# Reading a nanobody interface on a bacterial exonuclease domain, edit by edit

The target, from a bacterial exonuclease domain-containing protein: MRQIVLDTETTGLEADQGHRIIEIGCLELKDRRQTGHNFWHYLNPDREIDAGAIAVHGLTNEFLADKPRFSMLAKELWDYLAGA

The starting binder, a 126-residue nanobody: QVQLVESGGGPVEAGGSLRLSCAASGRTDDIYVMAWFRQAPGKEREFLSVLNLRTDTTSIADSVKGRFTMSRDPAKITVYLQMNGLKPEDTAVYYCAASPFSLRRLRGREGFYRDWGQGTQVTVSS

The site spans target strands carrying Val5 to Glu9, Glu23 to Leu27, Trp40 and Tyr42, plus nearby helices and loops, including Ile54 to Leu59 and Phe63. It mixes acidic side chains with hydrophobic surface. The nanobody engages it mostly through CDR3, with CDR1 and CDR2 near the stretch around target Gly58. Numbering is sequential along each chain, with no antibody scheme.

Every structure and binding outcome here comes from computation, not experiment. A script picks the edits, and each candidate is built on and compared with the best design so far, the incumbent.

## 1. R54I and L103F

With R54I in CDR2 and L103F in CDR3, predicted binding is greatly reduced, and no reliable pose emerges. Binder Arg54 only grazes the target, whereas Leu103 nestles against target Asp7, Thr8, Glu23, Gly25 and Trp40. A rigid ring may fit that space poorly, though the two edits cannot be separated.

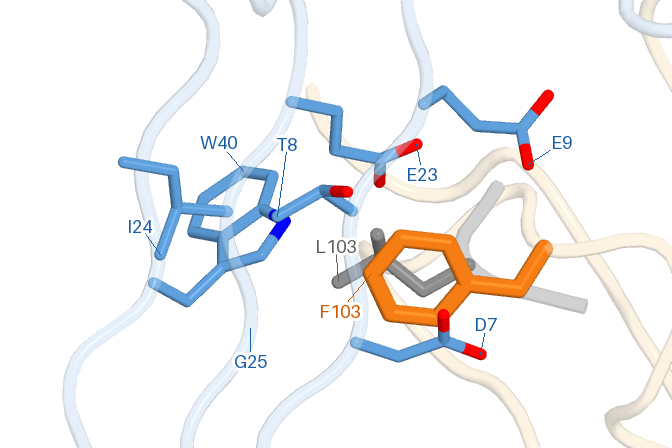
L103F near target Asp7, Glu23, Gly25 and Trp40, with the old side chain in gray, the new one in orange and target residues in blue. The close-ups each come from a single predicted structure, whose polar contacts are dashed; the description keeps to bonds found in a majority of the models.

## 2. S102K

S102K, in CDR3, is disfavored by the calculation. Serine hydrogen-bonds to target Glu23 and has backbone bonds with Glu23 and Tyr42. Lysine might seem a natural partner for glutamate, but the model cannot place this binder with confidence. The position may need a short side chain more than a complementary charge.

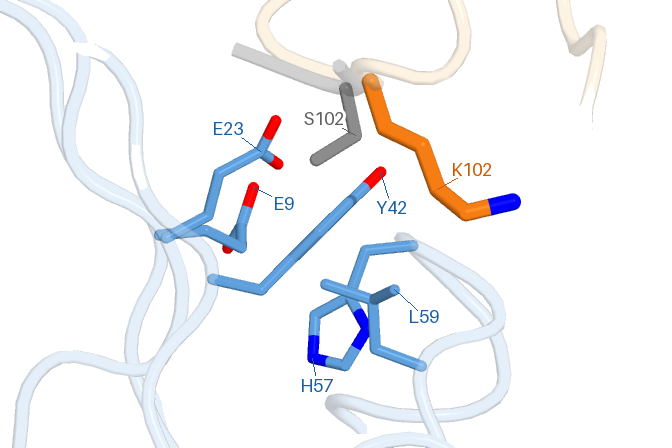
S102K beside target Glu9, Glu23 and Tyr42.

## 3. Y32S, L103R and R105K

Combining Y32S, L103R and R105K is predicted to impair binding. In the incumbent, CDR1's Tyr32 rests on target Leu59, Leu103 lies against the strands, and Arg105 forms a salt bridge with target Asp7. The candidate has no dependable pose, so lost hydrophobic packing is only a possible explanation.

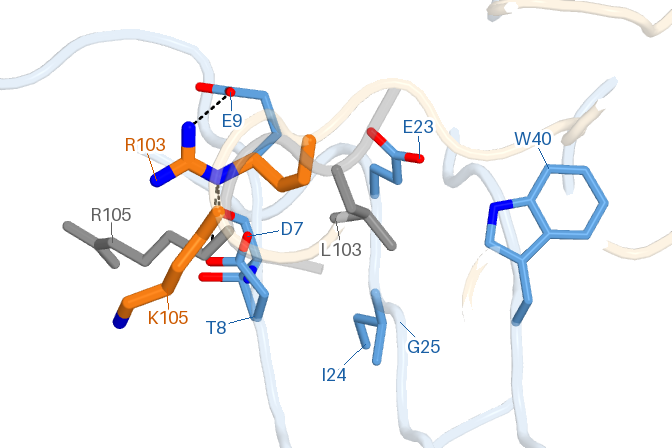
L103R and R105K with target Asp7, Glu9, Glu23 and Trp40.

## 4. R105L

R105L improves predicted binding and becomes the incumbent. The salt bridge to target Asp7 disappears, but leucine keeps the backbone hydrogen bond and packing with that residue. A salt bridge must repay the cost of stripping water from both charges, and this one may have offered little net gain.

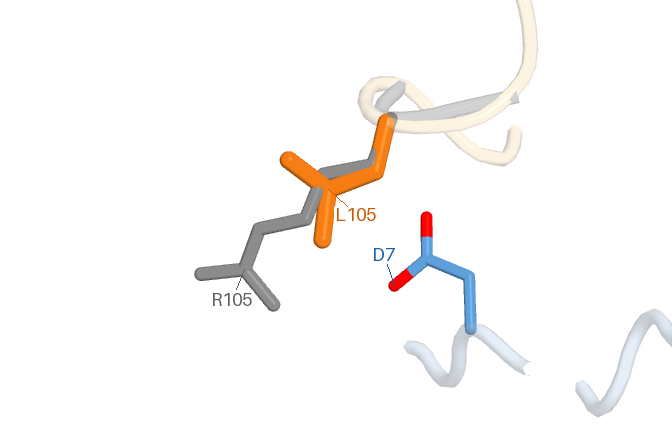
R105L next to target Asp7.

## 5. L106E and E110Q

The modelled interaction gets much weaker with the CDR3 edits L106E and E110Q, and the pose becomes uncertain. Leu106 covers target Val5, Asp7, Gly25, Leu27 and Trp40, while Glu110 merely brushes target Gln34. The likelier culprit is the new carboxylate, which would face a largely hydrophobic patch and another acid.

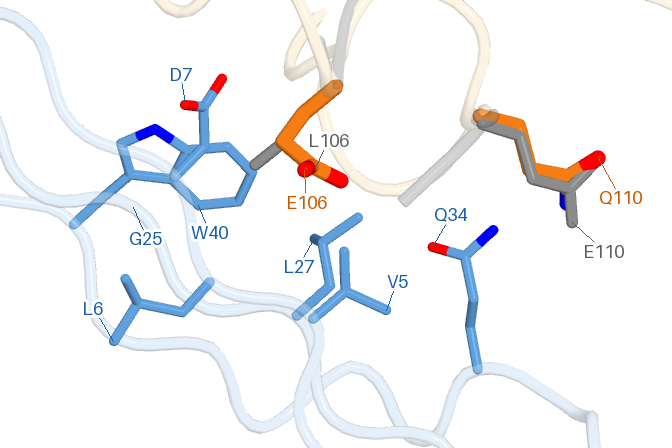
L106E and E110Q with target Val5, Asp7, Leu27, Gln34 and Trp40.

## 6. Y32R and R109Y

The calculation favors Y32R with R109Y, and both are carried forward. Arg32 keeps tyrosine's contact with target Leu59 and its hydrogen bond to the Gly58 backbone, loses the bond to His57, and reaches Phe63. In CDR3, Tyr109 retains packing on target Val5 and Leu27, a sensible surface for a ring, and adds Gln34. Binder Leu103 also gains a backbone bond to target Glu23. Either edit could be responsible.

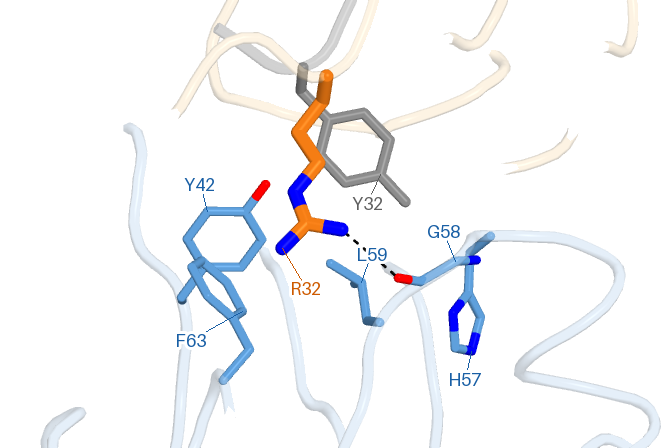
Y32R near target His57, Gly58, Leu59 and Phe63.

## 7. F112A

Predicted binding is reduced by F112A in CDR3. Like phenylalanine, alanine touches target Trp40, and it adds Leu27. Other contacts appear too, but binder Leu103 loses its backbone bond to target Glu23, Arg104 leaves target Val56, and Leu106 leaves target Val5. The ring may help hold the loop in shape.

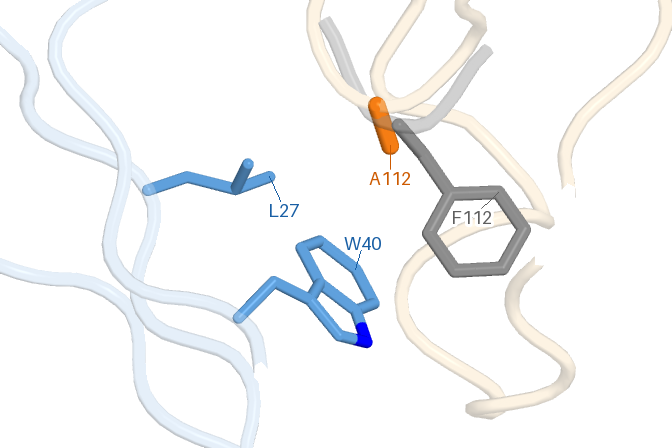
F112A beside target Leu27 and Trp40.

## 8. S102T

With S102T, the modelled interaction gets stronger, giving a new incumbent. Threonine preserves the side-chain and backbone hydrogen bonds to target Glu23 and packs against Leu59, a contact that binder Arg32 gives up. Binder Asn52 also gains a bond to the backbone of target His57. The added methyl seems to supply packing without sacrificing the hydroxyl.

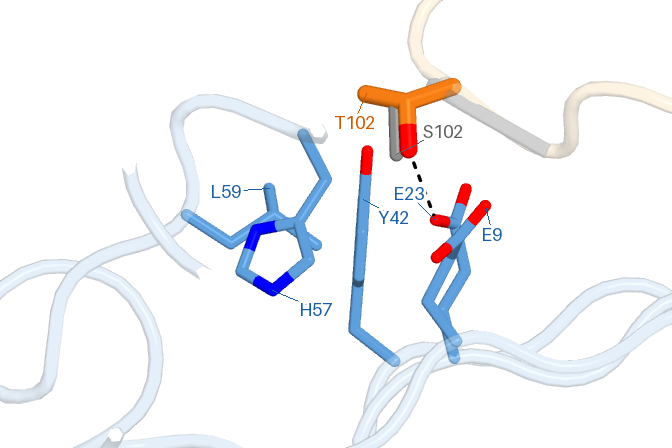
S102T among target Glu23, His57 and Leu59.

## 9. L103Y

L103Y is strongly disfavored by the calculation. Tyrosine hydrogen-bonds to the backbone of target Ile24 and Gly25, but gives up leucine's packing on Asp7 and Thr8 and its backbone bond to Glu23. Binder Arg104 also slips off target Val56. The new bonds apparently cannot make up for an ill-fitting ring, which may have troubled candidate 1 too.

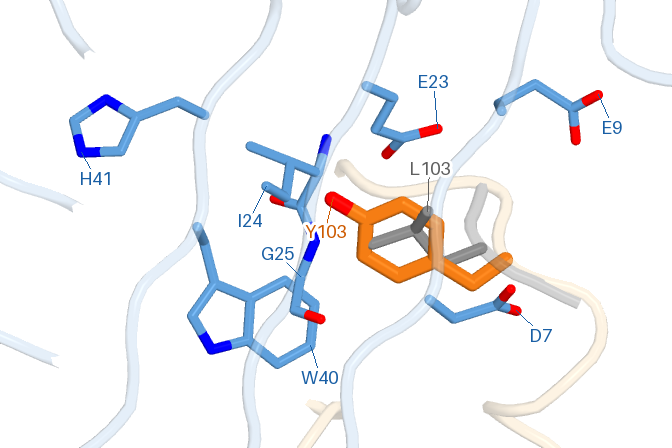
L103Y against target Asp7, Glu23, Ile24, Gly25 and Trp40.

## 10. T55G

The CDR2 edit T55G is predicted to impair binding. Binder Thr55 only skims target Ile54 through Gly58, and glycine makes no lasting contact. Elsewhere, binder Arg32 loses target Phe63, while binder Asn52 and Leu103 lose their bonds to target His57 and Glu23, respectively. Glycine's flexibility may unsettle a loop that positions its neighbors.

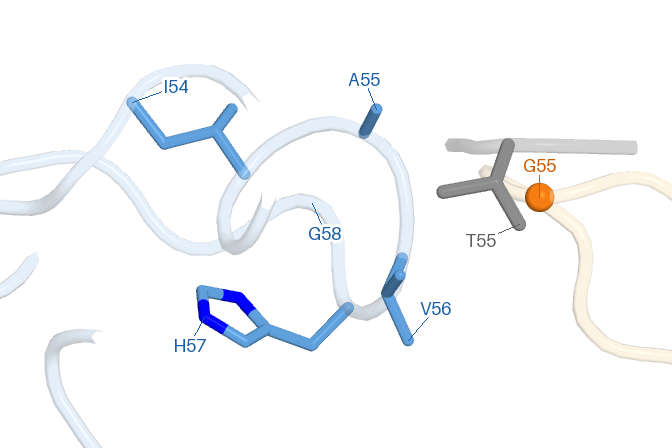
T55G alongside target residues Ile54 through Gly58.

## 11. T102L

Predicted binding falls sharply with T102L. Leucine packs on target His57 as well as Leu59 and keeps the backbone bond to Glu23, but has no hydroxyl to offer that glutamate. The binder's Asn52 and Leu103 hydrogen bonds vanish, along with Arg104's packing on target Val56. Together with the lysine result, this suggests a need for something small that bears a hydroxyl.

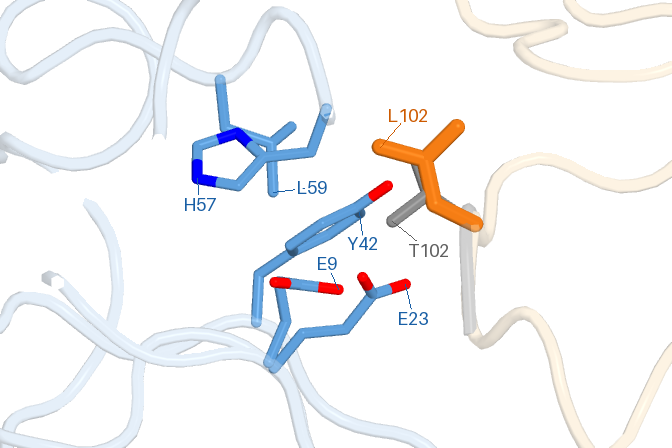
T102L with target Glu23, His57 and Leu59.

## 12. R32S, F101I and L103G

Together, R32S, F101I and L103G make the modelled interaction far weaker. Ser32 trades target Gly58 and Phe63 for a hydrogen bond to Tyr42. Ile101 keeps phenylalanine's contacts with target Glu23, Trp40 and Tyr42 but loses His41, and Gly103 retains only its backbone bond to Glu23. Binder Arg54 settles onto target Gly58, Leu59 and Phe63. The gap left by Leu103 is a plausible cause, though it is not isolated.

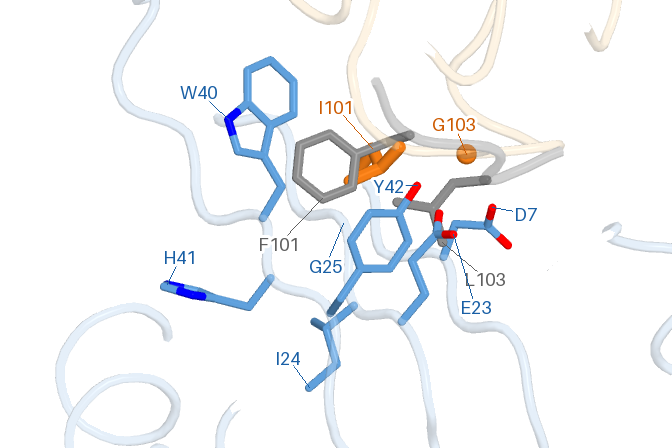
L103G and F101I near target Asp7, Glu23, Trp40 and Tyr42.

## 13. T55K and F112Y

Pairing T55K with F112Y greatly reduces predicted binding. Binder Lys55 gains a hydrogen bond to the backbone of target Val56, and Tyr112 packs on target Trp40 as phenylalanine does. However, the same Asn52, Leu103 and Arg104 contacts go missing as in candidate 11. A local gain seems to come with a wider disturbance, which either edit could cause.

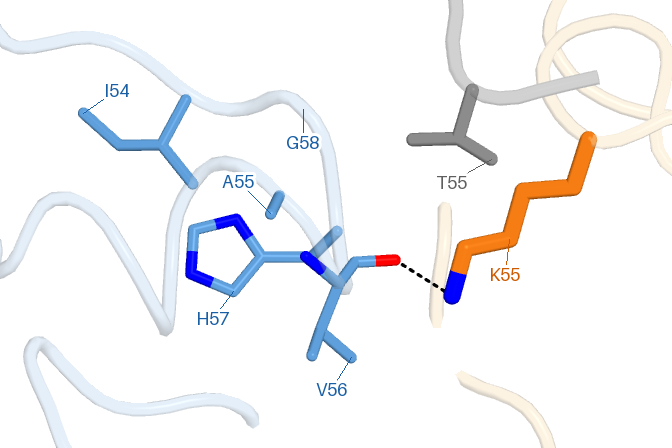
T55K beside target Ala55, Val56 and His57.

## 14. R32K, L103I and R104L

The calculation disfavors the trio R32K, L103I and R104L. Lys32 still touches target Phe63 but drops the bond to Gly58. Ile103 keeps most of leucine's contacts, exchanging target Trp40 for Gly25. Leu104 replaces arginine's salt bridge to target Glu9, backbone bond to Asp7 and packing on Val56 with a backbone bond to Glu9. Any of these losses could matter.

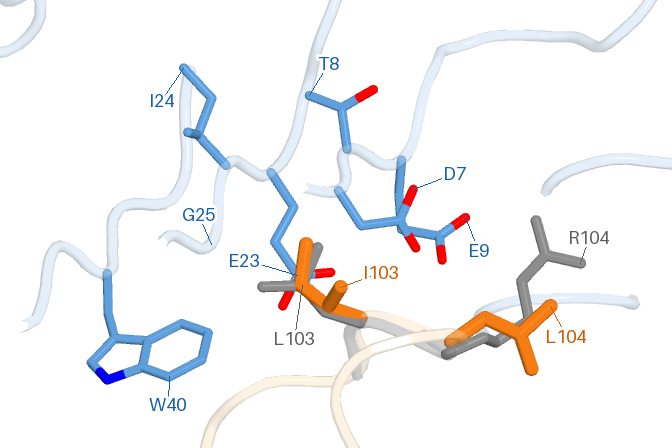
L103I and R104L with target Asp7, Glu9, Glu23 and Trp40.

## 15. R104I

R104I leaves predicted binding essentially unchanged, and the incumbent stays. Isoleucine keeps the backbone bond to target Asp7 while losing the Glu9 salt bridge and Val56 packing. Binder Leu103's bond to target Glu23 goes too, so that loss does not always signal harm. As at position 105, the main chain may matter more than the charge.

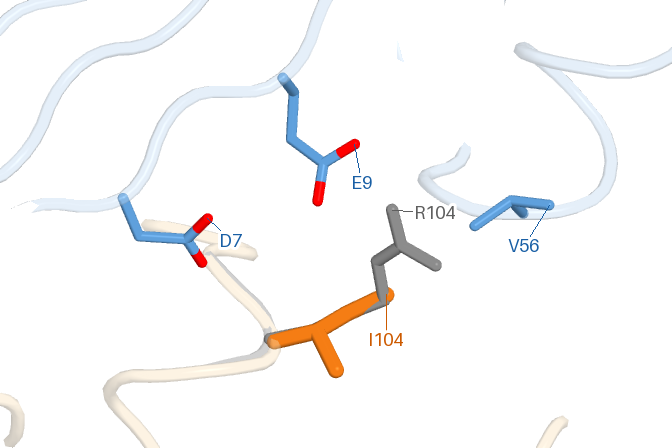
R104I near target Asp7, Glu9 and Val56.

## 16. R54Y, F101G and E110P

Predicted binding is improved by R54Y, F101G and E110P, and all three enter the incumbent. Binder Tyr54 and Pro110 remain peripheral, grazing target Gly58 and Gln34. Gly101 gives up phenylalanine's packing on target Glu23, Trp40, His41 and Tyr42. Binder Pro100 now meets target Trp40 as Leu103 and Leu106 leave it, and binder Arg32 regains target Leu59.

These contacts do not readily explain the gain. Glycine and proline may suit the bound shape of CDR3, but no edit can be credited alone.

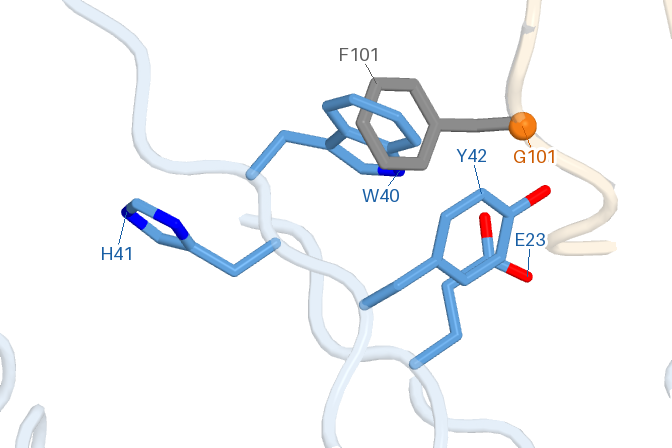
F101G beside target Glu23, Trp40, His41 and Tyr42.

## 17. R32F, T102S and F112L

R32F, T102S and F112L are predicted to impair binding severely. Phe32 packs on target Gly58, Leu59 and Phe63 but cannot make arginine's side-chain hydrogen bond. Ser102 keeps its bonds to target Glu23 and adds a backbone bond to Tyr42, yet loses Leu59. Leu112 packs on target Leu27 and Trp40, where phenylalanine by now only brushes Leu27. The added packing apparently fails to offset losses that include binder Pro100's contact with target Trp40.

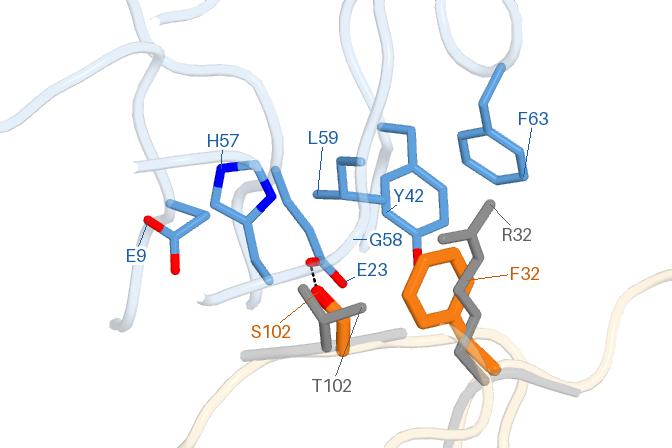
R32F and T102S with target Glu23, Gly58, Leu59 and Phe63.

## 18. R32F, T57S and T102S

With R32F, T57S and T102S, the modelled interaction is much weaker. Binder position 57, in CDR2, makes no persistent contact as either residue. Phe32 touches target Gly58 and Leu59 but loses the hydrogen bond and Phe63, while Ser102 again loses Leu59. The two edits shared with candidate 17 are the likely source of both declines. Candidate 8 already favors threonine over serine, but the cost of R32F alone is unknown.

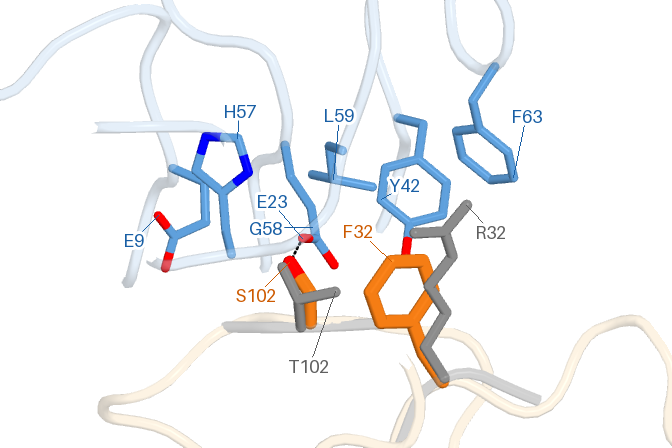
T102S and R32F near target Glu23, Gly58, Leu59 and Phe63.

## The resulting design

Candidate 16 is the best overall, carrying Y32R, R54Y, F101G, S102T, R105L, R109Y and E110P. Its predicted binding is greatly improved over the start, and its interface is modelled with confidence.

The final sequence: QVQLVESGGGPVEAGGSLRLSCAASGRTDDIRVMAWFRQAPGKEREFLSVLNLYTDTTSIADSVKGRFTMSRDPAKITVYLQMNGLKPEDTAVYYCAASPGTLRLLRGYPGFYRDWGQGTQVTVSS

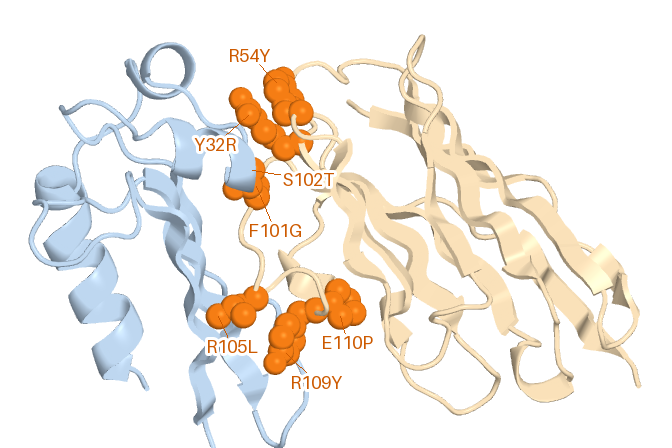
The final complex, with the target in pale blue, the binder in pale orange and side chains that differ from the start as orange spheres.

## What this target wants

The predictions favor a CDR3 anchored by its backbone: binder Pro100 bonds to target Tyr42, Thr102 and Leu103 to Glu23, Arg104 and Leu105 to Asp7, and Gly111 to Gln34. Despite the site's acids, salt bridges appear dispensable. Leucine beats arginine at binder position 105, and isoleucine matches it at 104.

Among side chains, the calculation prefers threonine at binder position 102, with a hydroxyl for target Glu23 and a methyl for Leu59. Leucine suits 103, where every candidate with a replacement fares worse, though only tyrosine is tested alone. Leu106 and Tyr109 cover the hydrophobic patch at target Val5 and Leu27. Binder Arg32 combines a bond to target Gly58 with packing on Leu59 and Phe63, and Asn52 bonds to the target's His57 backbone. Position 101 can do without its ring, at least alongside Tyr54 and Pro110.

The predictions argue against long side chains at binder position 102, aromatic rings at 103 and, less certainly, an acid at 106. They also discourage stripping down binder Thr55 or Phe112, which may support the loops despite making little direct contact.